# Sequence changes in a minibinder against an Aeromonas secretion chaperone

The site on this type III secretion system chaperone from Aeromonas posed a mixed chemical problem. Strand backbone, which calls for aligned hydrogen bonds, lay beside helices bearing both nonpolar and polar side chains, and a 65-residue minibinder had to accommodate them together. All structures were computed, and each mutation's effect was inferred from the modelled interface rather than measured.

Target sequence: MDLNSRLTRLASQLDANQLNQLSADEWLLLTEDELALQLTRTGTSTSTSTSTSTSTSMVLACCPDDLELDTRWMPLLLSYNGLLTTTGGVVMGLTSNQRLLMQLPVTIADDEALASVTHNFLQLVREWQQRLMQPCQTATPARHSMTMISAIKG

Starting binder sequence: IHFAPDMTDLAKKLLLKFEKAYEEEYGGDPDVSFGYKYDAKRDILTVMRFYKDGTVNSLNIYLNN

Here is the predicted structure of the unmutated complex.
């Protein structure tokens, strides 16, 4: 099954309003609650021998909202990107309009994994959408949130 | 702060904005420093926070987005 067919199935599983291909390697999926999920193919790997095993590298990207991010969030975002266990591989960035951009690089072997990863990513995006509606907590930034890491692991 | 070659006006503006925000938050802390890099080919500005122990945290700003 080619990638377009896989992404069409994903859009159906997510009850998406739209799936548009923007270029050879870029798709836009519009969720029912109006999140714009961008999916970008970054690579394809095929096992050599007689295998039909193909893995596709993609980046999932979404902005939780359209608002310019208050720069007081910068210390938290810098610390967030330094965490390994609590992000699940999600990397925080900004668009040119200073909107929060959440990205998840993934390697996808099958449709079930794609659906699960995408669902979990969108849930995290929705959580950040809610956090951004609240005032930014002024904090003396933890160097890389060591206390939070210890509490989670401990 | 010295701008890298080939920085666009937008990249320069955002770098100065984030450097100012950094100074307001961490100004005078001897254990923390601010840095950046700019990838002109991809039009990505990366702002960075360096600690004395070698820890580096970074945040990408995608200027073509």
């Amino acid at each position: 099954m080619d990638l377009n067919s896989r992404l069409t199935r994903l859009a159906s599983q997510l009850d998406a309003n739209q799936l548009n291909q923007l270029s050879a390697d870029e798709w836009l999926l519009l969720t029912e609650d109006e999140l714009a999920l961008q999916l970008t193919r970054t690579g394809t790997s095929t096992s050599t021998s007689t295998s039909t095993s193909t893995s596709t590298s993609m980046v999932l990207a979404c902005c939780p909202d359209d608002l310019e991010l208050d720069t007081r969030w910068m210390p938290l975002l810098l610390s967030y990107n330094g965490l390994l266990t609590t992000t699940g591989g999600v990397v925080m960035g900004l668009t040119s309009n200073q909107r929060l951009l959440m990205q998840l690089p993934v390697t996808i072997a099958d449709d079930e994994a794609l659906a699960s990863v995408t669902h979990n990513f969108l849930q995290l995006v929705r959580e950040w959408q809610q956090r951004l509606m609240q005032p930014c907590q002024t904090a003396t930034p933890a160097r890389h949130s060591m206390t939070m890491i210890s509490a989670i692991k401990g | 702060i010295h701008f890298a070659p080939d920085m666009t006006d937008l990249a320069k503006k955002l770098l100065l904005k984030f450097e100012k925000a950094y100074e307001e938050e961490y100004g005078g802390d001897p254990d923390v420093s601010f840095g950046y890099k700019y990838d002109a080919k991809r039009d990505i500005l990366t702002v960075m926070r360096f600690y004395k122990d070698g820890t580096v945290n970074s945040l990408n700003i995608y200027l073509n987005n």

In the starting model, the binder's third strand paired with the target backbone at L94 and S96, while its first helix lay across target T71, M74, P75 and Q98. Each design was compared with its parent sequence, the best obtained up to that point.

## The third strand and the adjoining loop

The Y62N design was predicted to bind far worse than the parent sequence. Y62, in the binder's third strand, had paired with the backbone of target L94 and S96, rested against L101 and Q103, and hydrogen-bonded to Q103. The mutant could not be placed reliably, perhaps because asparagine is too small to replace the ring.

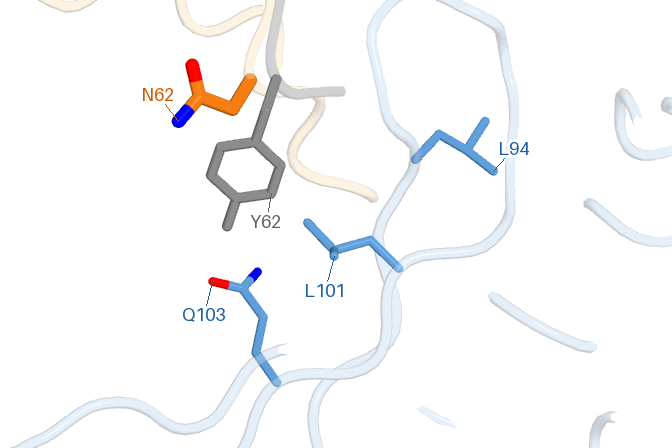
Y62N overlaid on the parent pose near target L94, L101 and Q103, with the old side chain gray, the new one orange and target residues blue. The close-ups each come from a single predicted structure, whose polar contacts are dashed; a bond that most other predictions lack is treated as absent in the text.

With S58N, the modelled association was much weaker, and no dependable pose emerged. S58, earlier in the same strand, had bonded to target N81 through its backbone. Asparagine retains those atoms, so the larger side chain may have disturbed the local fit.

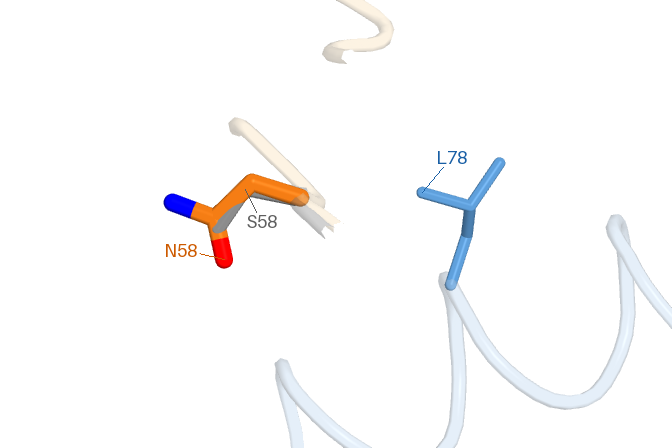
S58N overlaid on the parent pose near target L78.

L63I appeared to hurt predicted binding. In the loop after the strand, leucine had leaned on target S96. Isoleucine formed a backbone hydrogen bond to S96 instead, while binder N65 lost its own. Branching nearer the backbone may have shifted the tail.

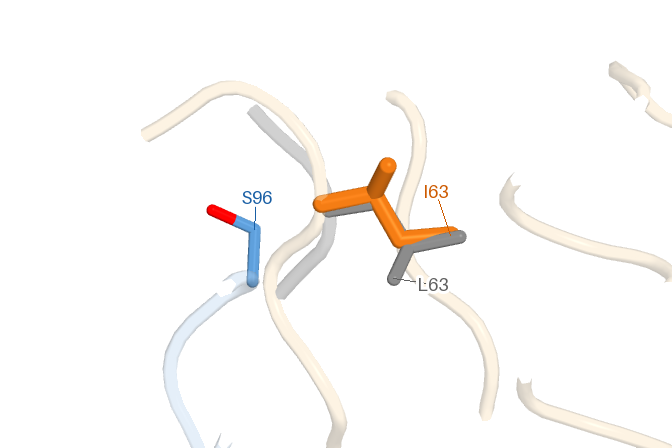
L63I beside target S96.

The N60D design was expected to bind far worse and had no well-defined position on the target. Strand residue N60 had paired backbone to backbone with target L94. Aspartate is almost the same shape, which pointed to its negative charge as a possible cause.

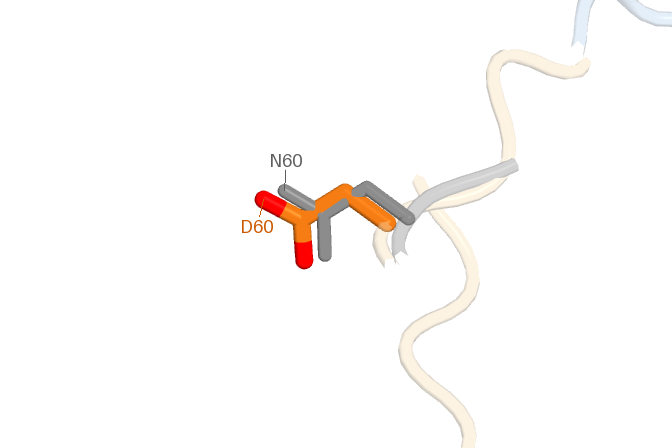
N60D overlaid on the parent pose, with no target residue close enough to draw.

## Around the target's helices and R143

With Y26N, the computed association was about as strong as the parent's. Y26, in the binder's first helix, had touched target P75. Asparagine made no persistent contact, while binder K17 gained one with target T71. The ring seemed dispensable, but the mutation was not retained.

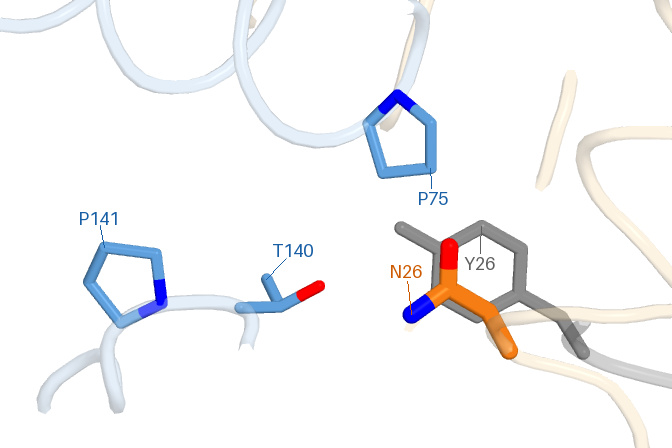
Y26N near target P75, T140 and P141.

S58R sharply reduced predicted binding. No credible pose remained in which to assess the strand's backbone bond to target N81. Arginine and asparagine differ in charge but are both larger than serine, suggesting limited room at this position.

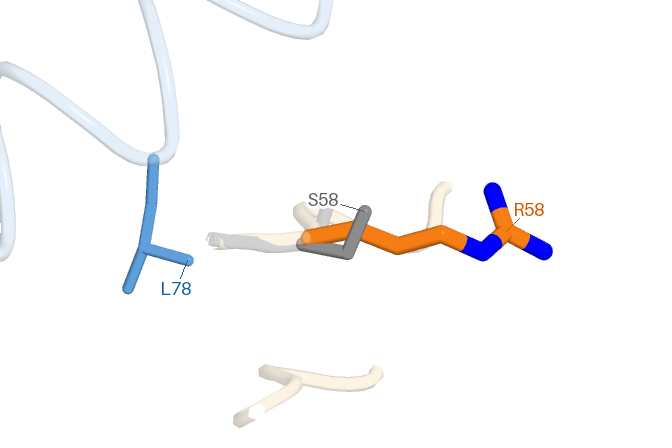
S58R overlaid on the parent pose near target L78.

The L59A design was modelled to bind far worse, without a settled pose. From the third strand, leucine had nestled among target L77, M92, G93 and L94. Alanine's methyl group probably could not fill this largely nonpolar hollow.

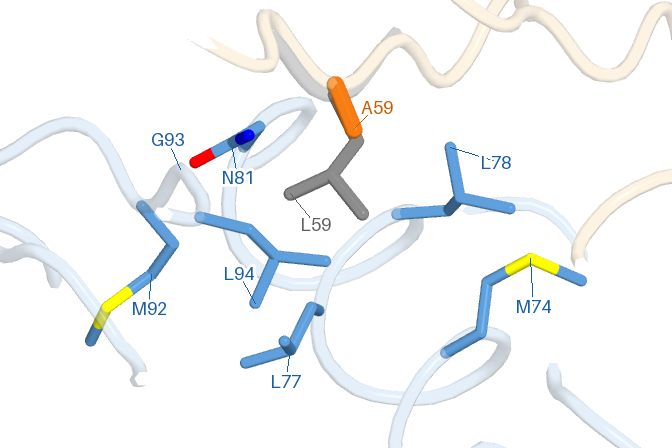
L59A overlaid on the parent pose among target M74, L77, L78, N81, M92, G93 and L94.

With T55E, the predicted association was stronger than the parent's. Threonine, in the third strand, had only grazed target H144, whereas glutamate lay against target R143 and formed a salt bridge with it. Greater reach and complementary charge plausibly explained the gain, and this design became the parent sequence.

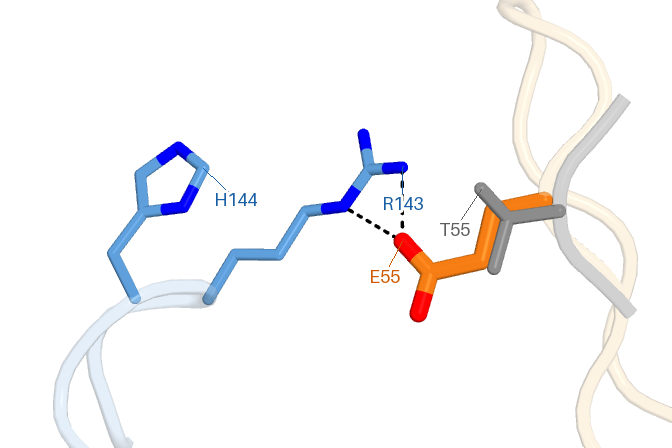
T55E beside target R143 and H144.

## The paired strand and the helix beside it

Y62H was very damaging to computed binding and left the binder's placement uncertain. Histidine is aromatic, but smaller and more polar than tyrosine. Like asparagine, it probably could not both cover target L101 and reproduce the hydrogen bond to Q103.

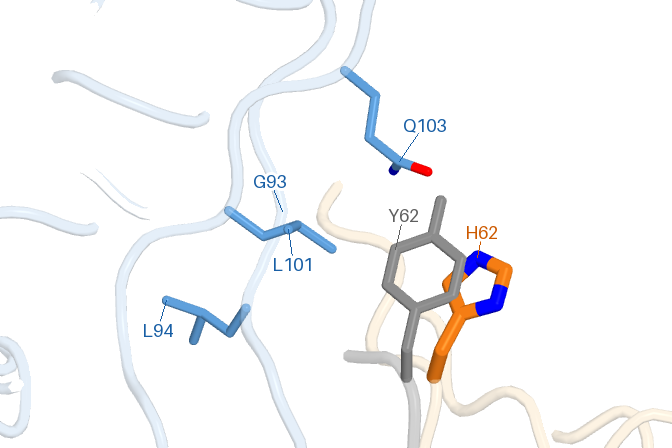
Y62H overlaid on the parent pose near target G93, L94, L101 and Q103.

The N57I design was predicted to bind worse. Strand residue N57 had rested on target L78, and isoleucine touched G82 as well. Binder K17 and F18 gained contacts with target T71 and Q98, respectively, but binder L59 traded target L77 for L78. That shift may have outweighed the added packing.

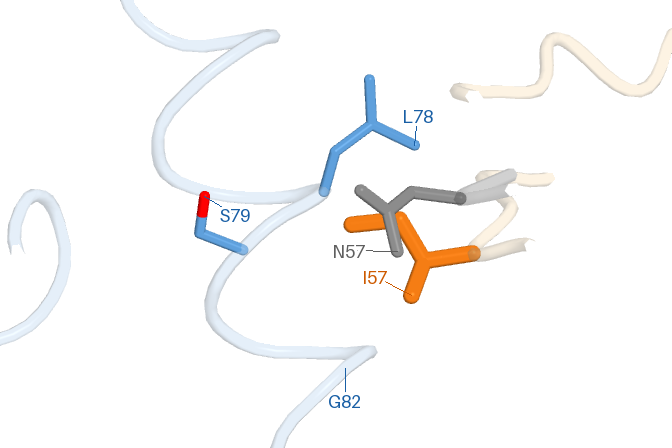
N57I beside target L78, S79 and G82.

With A21I, the modelled association was weaker. Alanine in the first helix had sat against target T71, and isoleucine also reached M74. Binder L59 moved from target L77 to M74, while binder F18 lost target T71 and binder Y26 lost target P75. The extra bulk apparently displaced its neighbours.

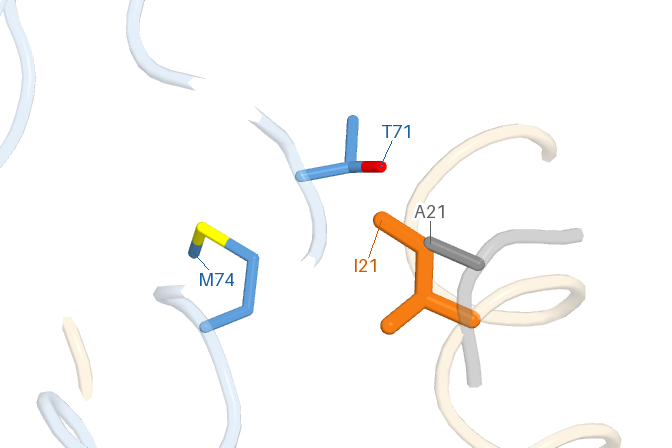
A21I against target T71 and M74.

L10Y seemed neutral for predicted binding. Leucine, early in the first helix, had scarcely reached target S96, whereas tyrosine hydrogen-bonded to its backbone. A bond at the rim may merely replace one to water, and the parent sequence was kept.

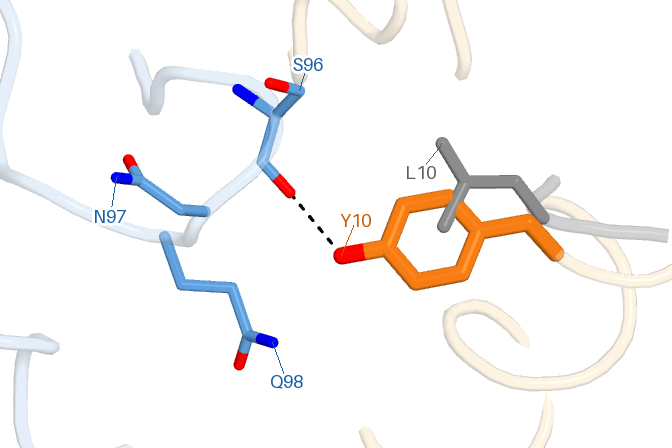
L10Y near target S96, N97 and Q98.

The N60H design was expected to bind about as well as the parent and was not carried forward. Histidine preserved the backbone pairing with target L94, and binder K17 gained contact with target T71. This strand position evidently did not require asparagine itself.

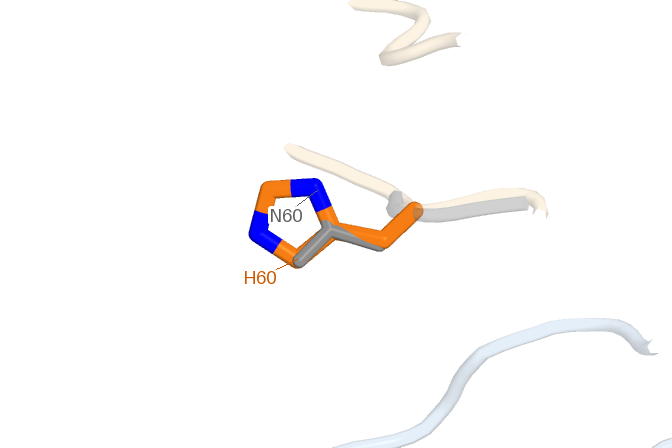
N60H, with no target residue close enough to draw.

With N60D, now made in the parent carrying E55, the computed association was again much weaker and the pose unresolved. Since the larger histidine had kept the pairing with target L94, charge was a likelier cause than size, although the contacts revealed no repelling partner.

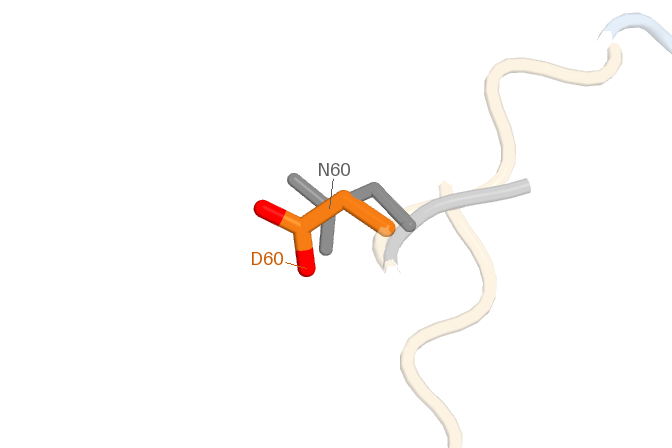
N60D overlaid on the E55 parent's pose, with no target residue close enough to draw.

## The helix face, strand backbone and tail

E25W greatly impaired predicted binding, and no reliable complex was obtained. Glutamate in the first helix had lain against target P75. The rigid indole may have crowded the target helix, though removing the charge could also have mattered.

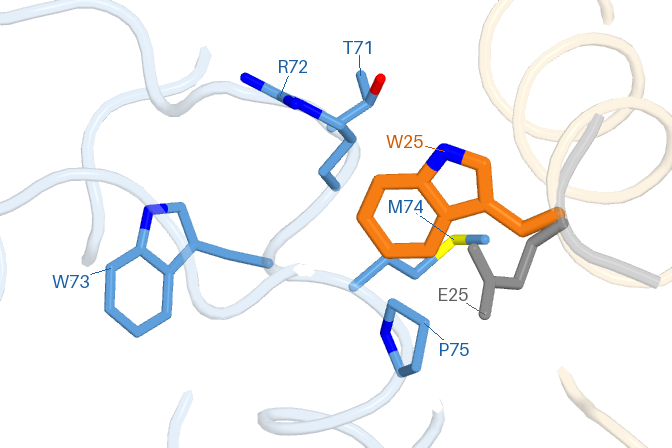
E25W overlaid on the parent pose near target T71, R72, W73, M74 and P75.

The I61P design was modelled to bind far worse, with no convincing pose. Isoleucine had contacted target L94 from between the pairing residues, binder N60 and Y62. Proline lacks an amide hydrogen and restricts the backbone, so it probably distorted the strand.

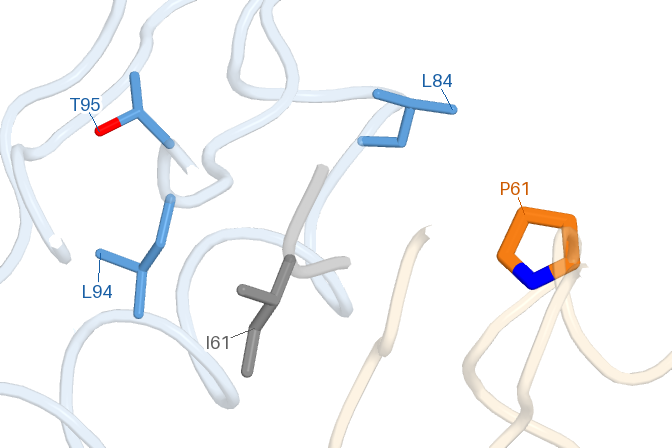
I61P overlaid on the parent pose near target L84, L94 and T95.

With N65Q, the predicted association was stronger, and this design became the parent sequence. The terminal asparagine had hydrogen-bonded through its backbone to target S96, whereas glutamine only brushed T95, S96 and L101. Binder F18 gained contact with target Q98, but the contacts did not clearly explain the improvement.

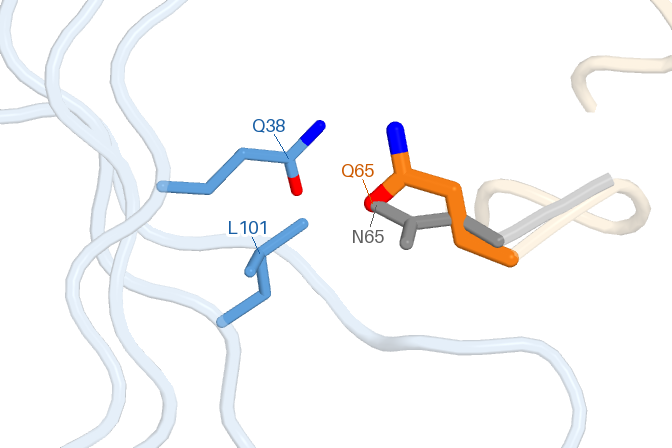
N65Q near target Q38 and L101.

F18Y appeared to weaken computed binding and was not retained. Phenylalanine in the first helix had packed against target T71, M74, L94 and Q98. Tyrosine kept T71, M74 and L94 but exchanged packing on Q98 for a hydrogen bond, which perhaps did not repay bringing a hydroxyl into a largely nonpolar patch.

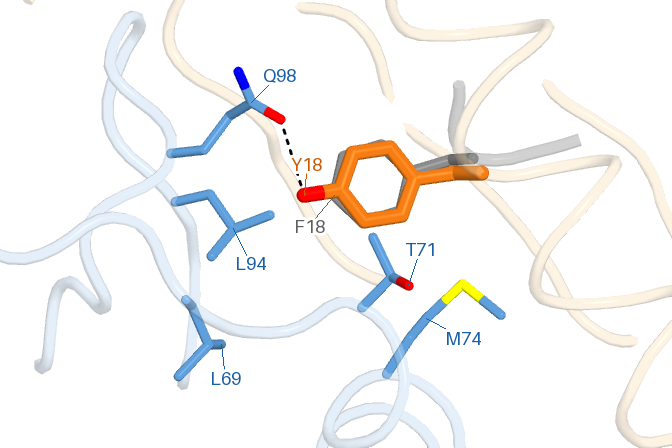
F18Y among target L69, T71, M74, L94 and Q98.

## The interface as a whole

The best design carried T55E and N65Q and was predicted to bind far better than the starting sequence. Its interface was modelled with confidence, although the salt bridge from E55 to target R143 was no longer among its steady contacts.

Final binder sequence: IHFAPDMTDLAKKLLLKFEKAYEEEYGGDPDVSFGYKYDAKRDILTVMRFYKDGEVNSLNIYLNQ

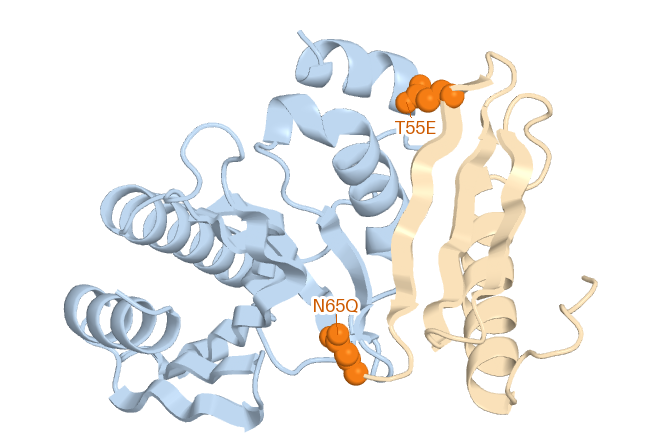
The final complex, with the target pale blue, the binder pale orange and side chains differing from the start as orange spheres.

The predictions favored a binder whose third strand paired with target L94 and S96. Along that strand they preferred small serine at 58, leucine filling the hollow at 59, isoleucine rather than proline at 61, and tyrosine at 62 against target L101 and Q103. Position 60 accepted asparagine or histidine but not aspartate. Asparagine at 57 and leucine at 63 each outperformed isoleucine.

On the binder's helix, the models favored phenylalanine at 18 over target M74 and L94, small alanine at 21 against T71, and glutamate rather than tryptophan at 25, while positions 10 and 26 tolerated the changes tried. Binder K17, salt-bridged to target E68, and binder R49, bonded to target P75 and S79, persisted but were never varied. At the periphery, the predictions favored glutamate at 55 and glutamine at 65. They argued against shrinking the anchors at 59 and 62 or adding bulk at 21, 25 and 58, even where, as at 21, it brought a new contact.